The target is a bacterial DUF86 domain-containing protein.

Target sequence: MLNKDYYLLLSIQETLKKIIKYSSDYLNAEDFYENDRDFDATMMNFIVLGEEVGKLSDEFKQRHDQINWEKIYGLRNIIAHHYFGINVDLIWQIVENDISKLNEQIKPLIQSK

Starting minibinder sequence: MPLTEEEFEELAEDFAEELRKAAEEAWEAAEEGGDEAFEKGVKKFKRLLKRFLRFVYYYFNNQ

Predicted complex (target, then binder):
Amino acid sequence: MLNKDYYLLLSIQETLKKIIKYSSDYLNAEDFYENDRDFDATMMNFIVLGEEVGKLSDEFKQRHDQINWEKIYGLRNIIAHHYFGINVDLIWQIVENDISKLNEQIKPLIQSK
Amino acid sequence: MPLTEEEFEELAEDFAEELRKAAEEAWEAAEEGGDEAFEKGVKKFKRLLKRFLRFVYYYFNNQ
């Protein structure tokens, strides 16, 4: 593992923890969206997450292809171009179902160094 | 820097379009006499503006 990829993984883990922090106190998508401070913090951290993923080496991403790196970067691009018109239900689905799983997938990659 | 300058400009255009839509909704509601619809449009407009200003602050403080 390149030193660059290791430090990016640490940053990715911190970004995932922020997303969890800002998105975890809500019962549903509507409740989440109505707290615009937490919703926007989550959106910005998805953009950061995609940037961090985009900087990972191709070799690293190919070796760990159990993680859908393209989907993570694709979400960043959707948000960057449609931030104020974003599909709130899409964001809620991701925070509800996918972020904790990704965080658990990242942990062993950091520990294997 | 999570966004390029070009991406920030596109996002500002996205904001302007959503703000324009909110203003049009409020205007149309006022013409038709729908007080509840007008207040909803004003609330949407104010919220978009607040969110954009927060985003601008974040963008320039995370350069």
């Amino acid at each position: 593992m390149l030193n660059k990829d290791y430090y990016l993984l640490l940053s990715i883990q911190e970004t995932l923890k922020k997303i969890i922090k800002y998105s975890s106190d809500y019962l549903n998508a509507e409740d989440f969206y109505e707290n615009d401070r937490d919703f926007d913090a989550t959106m910005m951290n998805f953009i950061v997450l995609g940037e961090e993923v985009g900087k990972l080496s191709d070799e690293f991403k190919q070796r760990h292809d159990q993680i859908n790196w393209e989907k993570i970067y694709g979400l960043r691009n959707i948000i960057a171009h449609h931030y104020f018109g974003i599909n709130v239900d899409l964001i809620w689905q991701i925070v509800e179902n996918d972020i904790s799983k990704l965080n658990e997938q990242i942990k062993p990659l950091i520990q294997s160094k | 820097m999570p966004l390029t300058e070009e991406e920030f400009e596109e996002l500002a255009e996205d904001f302007a379009e959503e703000l324009r839509k909110a203003a049009e909704e409020a205007w149309e509601a006022a013409e038709e006499g729908g007080d509840e619809a007008f207040e909803k449009g004003v609330k949407k407009f104010k919220r978009l503006l607040k969110r954009f200003l927060r985003f601008v602050y974040y963008y320039f403080n995370n350069q």

All structures and binding outcomes described here come from computational prediction, and none has been measured.

The first variant, F15H/L48R, alters binder Phe15 in helix 1, which rests against target Phe84, and Leu48 in helix 2, which grazes the same ring. It is predicted to bind far less tightly than the starting design, which remains the reference. No reliable pose emerges. Polar and charged side chains probably make a poor seat for the target's phenyl ring and may also disturb packing between the binder's helices.

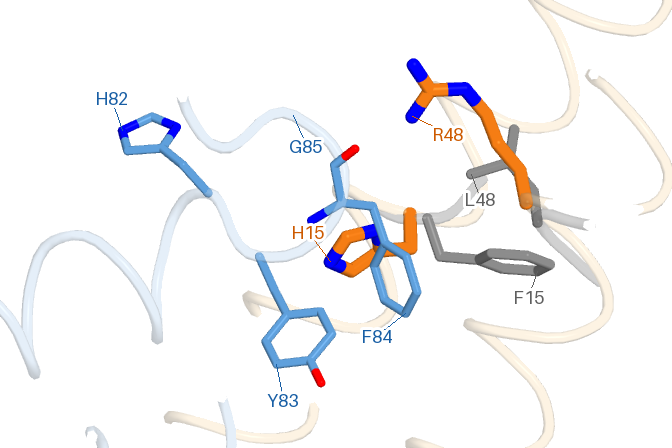
F15H/L48R overlaid on the reference pose near target His82, Tyr83, Phe84 and Gly85, with old side chains gray, new ones orange and target residues blue. The close-ups each come from a single predicted structure, whose polar contacts are dashed; a bond that most other predictions lack is treated as absent in the text.

Y58F removes the hydroxyl from a helix 2 tyrosine that lies against target Met44. The predicted result is an improvement in binding, and the variant becomes the reference. Phe58 keeps Met44 and also reaches target Val48, while binder Glu7 gains a hydrogen bond to target His81 and some packing elsewhere is lost. A wholly nonpolar ring probably suits this hydrophobic patch because it has no hydroxyl to desolvate.

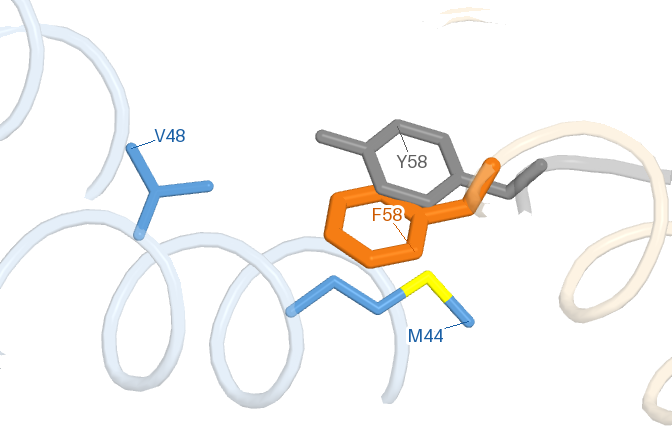
Y58F beside target Met44 and Val48.

P2E/F15D/F58N changes binder Pro2, an N-terminal loop residue that touches target Val48 and hydrogen bonds through its backbone to Arg76. It also replaces the rings facing target Phe84 (Phe15) and Met44 and Val48 (Phe58). This binder should bind far less avidly than the reference and is dropped. It has no dependable placement on the target. All three substitutions put polar groups against hydrophobic surface, a plausible cause, although their effects cannot be separated.

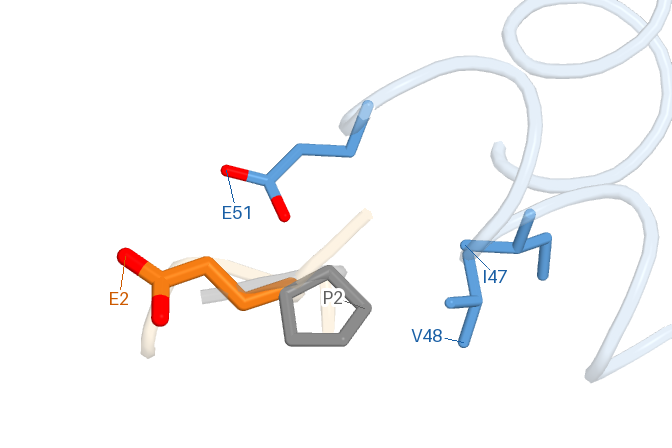
P2E overlaid on the reference pose near target Ile47, Val48 and Glu51.

E7I replaces a helix 1 glutamate that forms a salt bridge with target Arg76 and a hydrogen bond with His81. Its computed effect is to improve binding, and it is carried forward. Ile7 packs against target Ile47 and Arg76. Binder Pro2 gives up its contacts with target Val48 and Arg76, and Met1 settles against target Glu51, Glu52 and Lys55. Covering nonpolar surface appears to be worth more here than the ion pair, which must compete with water.

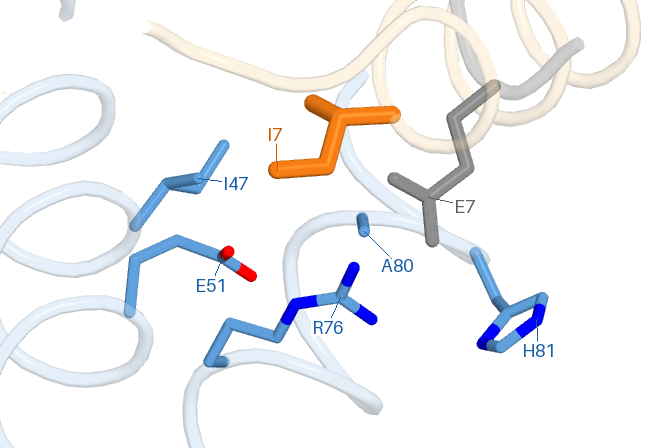
E7I among target Ile47, Glu51, Arg76, Ala80 and His81.

M1Y/F55V alters binder Met1, which lies across target Val48, Glu51, Glu52 and Lys55, and Phe55 in helix 2, which contacts target Met44. With this pair, affinity is expected to fall, so the reference stands. Tyr1 exchanges Val48 for target Leu8 and hydrogen bonds to Lys55, while Val55 touches target Met44 and Tyr83. These contacts do not explain the decline, and neither substitution is isolated.

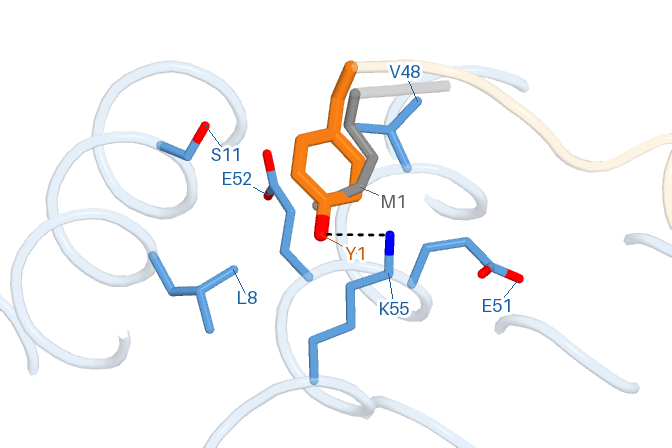
M1Y near target Leu8, Val48, Glu51, Glu52 and Lys55.

E6P/F58H changes Glu6, early in helix 1 and only brushing target Arg76, and Phe58, which covers target Met44 and Val48. The variant is predicted to bind much less tightly than the reference and is discarded. Its position on the target is unresolved. Proline could distort the start of the helix, and a polar imidazole would fit the apparent preference for a nonpolar residue at position 58 poorly.

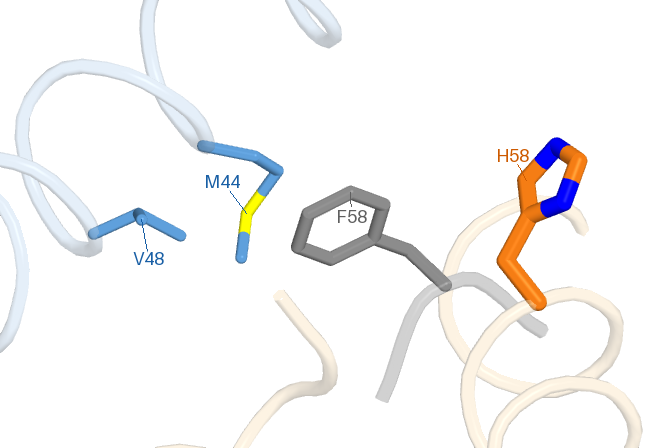
F58H beside target Met44 and Val48.

E18F/R54K replaces Glu18 in helix 1, which touches target Phe84, and Arg54 in helix 2, which spans target Asp36, Arg37, Asp40 and Met44 and pairs with Asp40. The prediction is a large regression in binding, leaving the reference unchanged. No trustworthy complex is obtained. Lysine keeps the charge but lacks arginine's broad hydrogen-bonding group, and a bulky ring at position 18 may crowd Phe84. Either could be responsible.

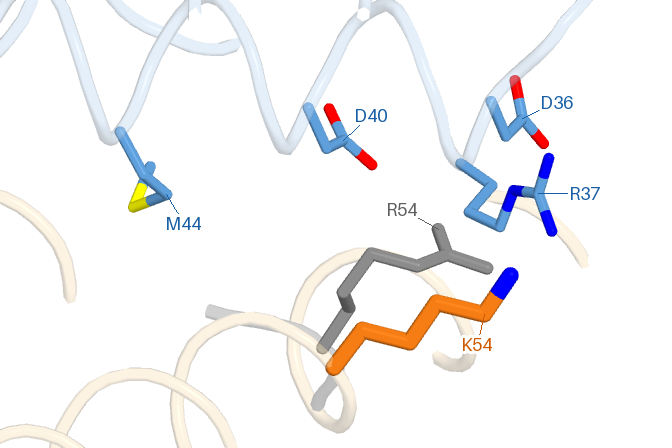
R54K near target Asp36, Arg37, Asp40 and Met44.

T4S/K50R alters binder Thr4, a loop residue in faint contact with target Glu51 and Arg76, and Lys50 in helix 2, which forms a salt bridge with target Asp36. This binder should bind more avidly than the reference and takes its place. Ser4 still only skims Arg76, and Arg50 keeps the salt bridge. Arginine may engage the carboxylate more favorably, but the contacts change too little to account for the gain.

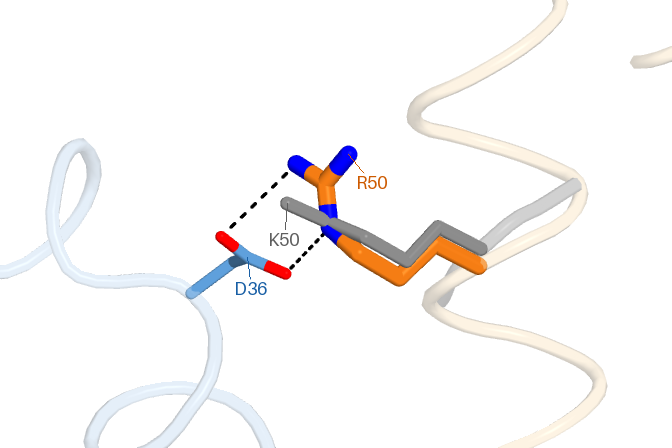
K50R opposite target Asp36.

L3I/E10Q/E17R changes binder Leu3, which touches target Val48 from the loop, and two helix 1 glutamates. Glu10 lies on target Ala80 and His81 and hydrogen bonds to the latter, whereas Glu17 has no persistent contact. The modelled effect is stronger binding, and all three substitutions are retained. Ile3 adds target Ile47, Gln10 preserves the glutamate's contacts, and Arg17 hydrogen bonds to the His81 backbone. Binder Ser4 now forms hydrogen bonds with target Glu51 and Arg76. A better seated loop and less negative charge on helix 1 may both contribute.

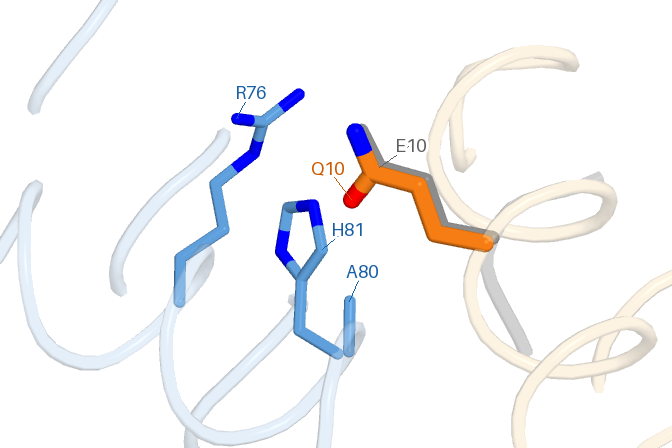
E10Q near target Arg76, Ala80 and His81.

Q10I/D14E/F55V alters binder Gln10, on target Ala80 and His81, and Phe55, on target Met44. It also lengthens Asp14 in helix 1, which lies against target His81, His82 and Phe84 and hydrogen bonds to the backbone of Tyr83 and Phe84. Affinity is expected to hold roughly steady, and the reference is kept. Ile10 and Glu14 still pack but lose those hydrogen bonds, and Val55 keeps Met44. New packing of binder Leu11 on target Met44 and Phe15 on target Tyr83 may compensate.

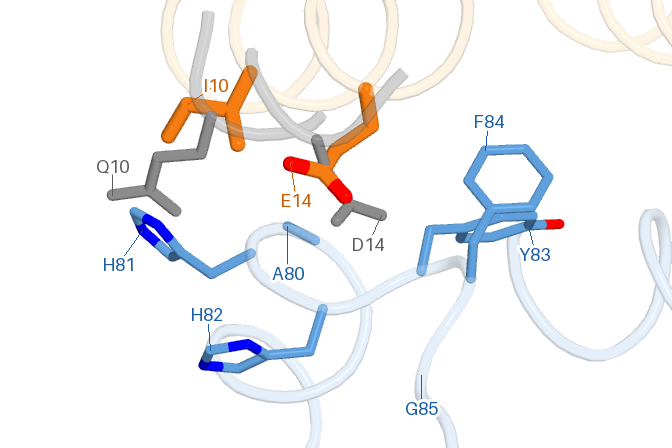
D14E and Q10I along the target segment from Ala80 to Gly85.

Q10I on its own replaces the glutamine that packs on target Ala80 and His81 and hydrogen bonds to His81. The variant is predicted to bind less tightly than the reference and is not adopted. Ile10 retains only packing with His81, and binder Ser4 loses its hydrogen bonds to target Glu51 and Arg76. Since the preceding variant tolerated Ile10, the cost may depend on how the surrounding residues settle.

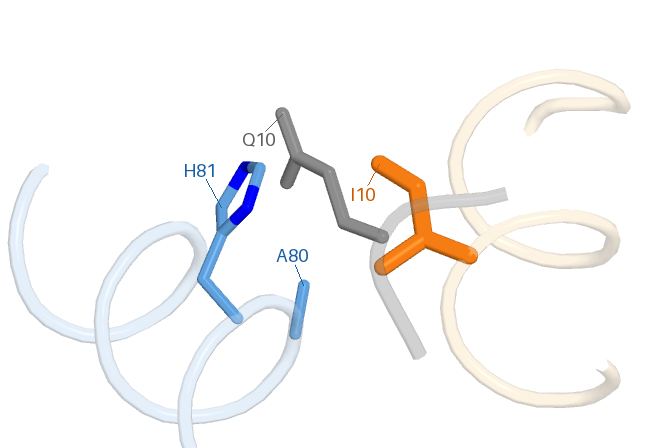
Q10I beside target Ala80 and His81.

S4G/L11E/F52L changes binder Ser4, which hydrogen bonds to target Glu51 and Arg76, and Phe52 in helix 2, which touches target Phe84. The third site, Leu11 in helix 1, packs against target Tyr83 and Phe84 and shares a backbone hydrogen bond with Ala80. The computed outcome is a steep regression in binding, and the variant is set aside. No convincing pose remains. A carboxylate among aromatic rings is a likely liability, though a looser loop and a smaller residue at position 52 could also matter.

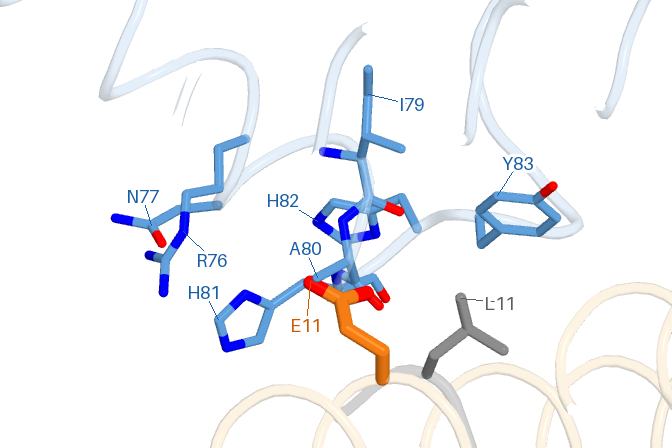
L11E overlaid on the reference pose near target Arg76, Asn77, Ala80, His81 and Tyr83.

R17P replaces the helix 1 arginine that hydrogen bonds to the backbone of target His81. This binder should bind less avidly than the reference, which stays in place. Pro17 makes no lasting contact, binder Gln10 loses its hydrogen bond to His81, and Arg54 no longer packs on target Asp40. Proline lacks the amide hydrogen needed in mid-helix and probably disturbs the geometry of other interface residues.

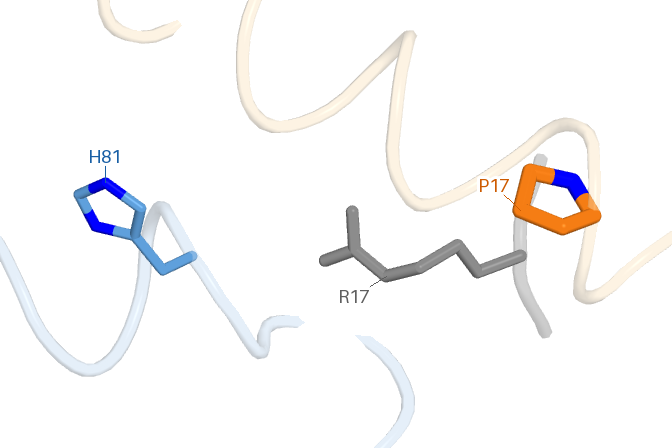
R17P near target His81.

E18A/A26I alters two helix 1 residues, Glu18, which touches target Phe84, and Ala26, which has no regular contact with the target. The predicted effect is improved binding, and this variant becomes the reference. Ala18 still meets Phe84, and Ile26 stays off the interface. Removing a charge beside the ring may help, as may alanine's helix propensity or an effect of Ile26 on the fold. Binder Arg17 loses its hydrogen bond to target His81, suggesting that this bond is dispensable.

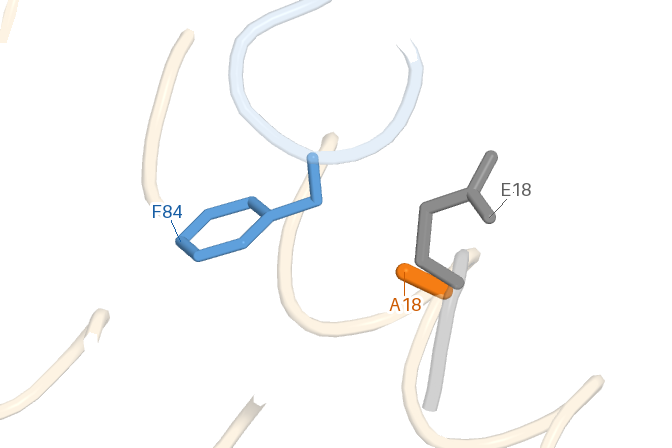
E18A beside target Phe84.

M1S/G41A/F60E changes binder Met1, which rests on target Glu51, Glu52 and Lys55, and Gly41 and Phe60, helix 2 residues with no sustained target contact. Affinity is expected to fall sharply, and the substitutions are not kept. None of the new residues engages the target steadily. Binder Ser4 loses its hydrogen bonds, and Gln10 leaves target Ala80. Release of the N-terminal loop is a plausible cause, but the helix 2 substitutions might also affect the fold.

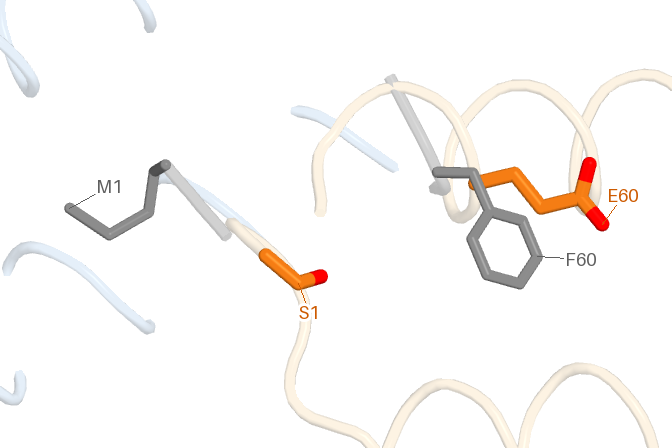
M1S and F60E, with the earlier binder overlaid on the new pose and no target residue near enough to be drawn.

Q10I is next made in the reference carrying Ala18 and Ile26, where Gln10 still packs on target Ala80 and His81 and hydrogen bonds to His81. The variant is predicted to bind about as tightly as the reference, which is retained. Ile10 packs against both residues without the hydrogen bond, and binder Arg51 gains one to the backbone of target Tyr83. Isoleucine thus seems tolerated in the variants where it keeps contact with Ala80, but it offers no evident advantage.

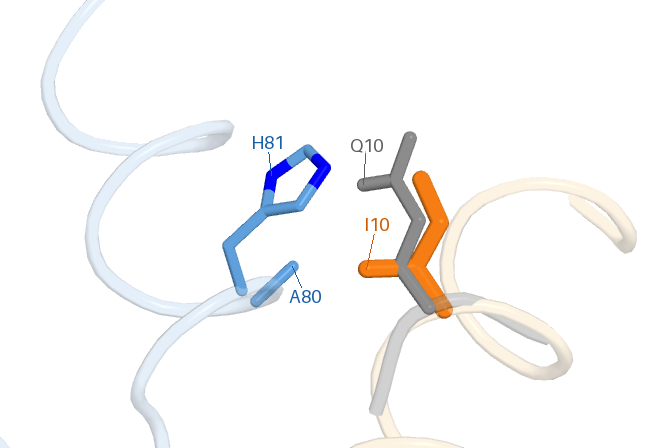
Q10I next to target Ala80 and His81.

L11I exchanges the leucine lying against target Tyr83 and Phe84 for its isomer. The prediction is essentially no change in binding, and Leu11 stays. Ile11 keeps both rings and adds target Ala80, and binder Arg51 hydrogen bonds to the Tyr83 backbone. Meanwhile binder Gln10 loses its hydrogen bond to target His81, and Ala18 leaves Phe84. The site appears to accept either branched hydrophobic side chain.

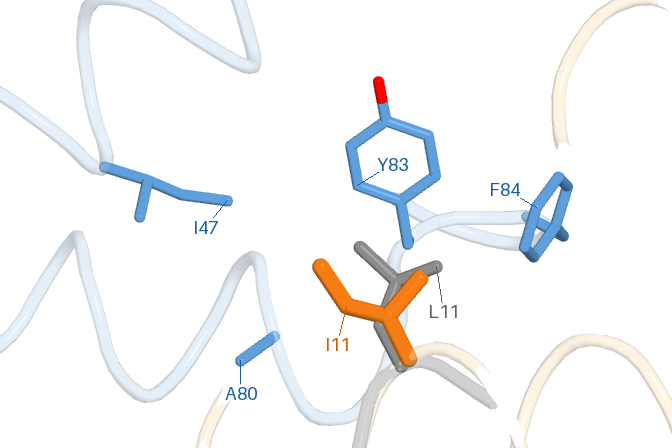
L11I among target Ile47, Ala80, Tyr83 and Phe84.

A12V enlarges a helix 1 residue that has no consistent target contact. This binder should bind about as avidly as the reference and does not replace it. Val12 also stays clear of the target, which probably explains the neutral result. Binder Arg47 gains a hydrogen bond to the backbone of target Glu34 and Phe55 reaches target Tyr83, without apparent benefit.

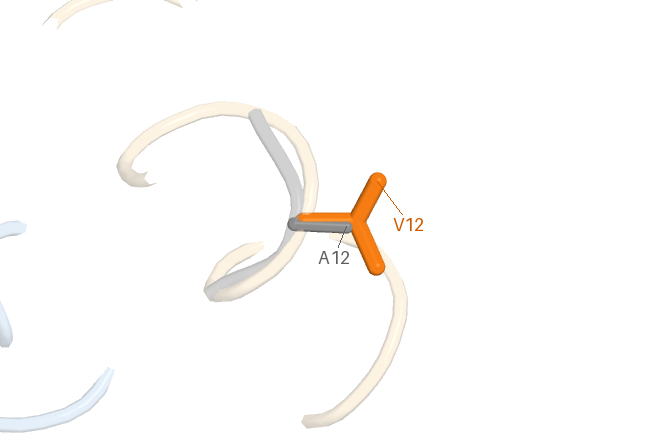
A12V, with no target residue near enough to be drawn.

The best design overall is the reference established by E18A/A26I. It carries L3I/T4S/E7I/E10Q/E17R/E18A/A26I/K50R/Y58F and is predicted to bind far better than the starting design, with a confidently modelled interface.

Final sequence: MPISEEIFEQLAEDFARALRKAAEEIWEAAEEGGDEAFEKGVKKFKRLLRRFLRFVYFYFNNQ

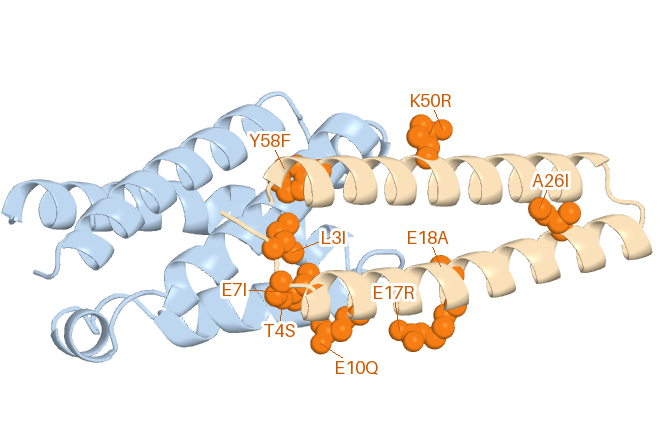
The final complex, with the target pale blue, the binder pale orange and side chains that differ from the start shown as orange spheres.

The predictions favor nonpolar side chains over two regions of this target. Binder Leu11, Phe15, Ala18, Leu48 and Phe52 surround target Phe84, with isoleucine also acceptable at position 11. Binder Ile3, Ile7, Phe55 and Phe58 cover target Met44, Ile47 and Val48. The clearest evidence comes from the single substitutions, which favor isoleucine over glutamate at position 7 and phenylalanine over tyrosine at position 58.

The favored design also meets target Asp36 and Asp40 with arginines at binder positions 47, 50, 51 and 54. Binder Gln10 and Asp14 hydrogen bond to the target segment from His81 to Phe84, although those bonds can be lost at little predicted cost in some backgrounds. Binder Met1 and Ser4 hold the N-terminal loop near target Glu51, Lys55 and Arg76.

The predictions argue against proline within helix 1 and against polar or charged replacements at positions 11, 15, 48 and 58. They also caution against shortening Met1, placing a large ring at position 18 or exchanging Arg54 for lysine. Apart from R17P, these warnings rest on combined substitutions, so the contribution of each remains uncertain.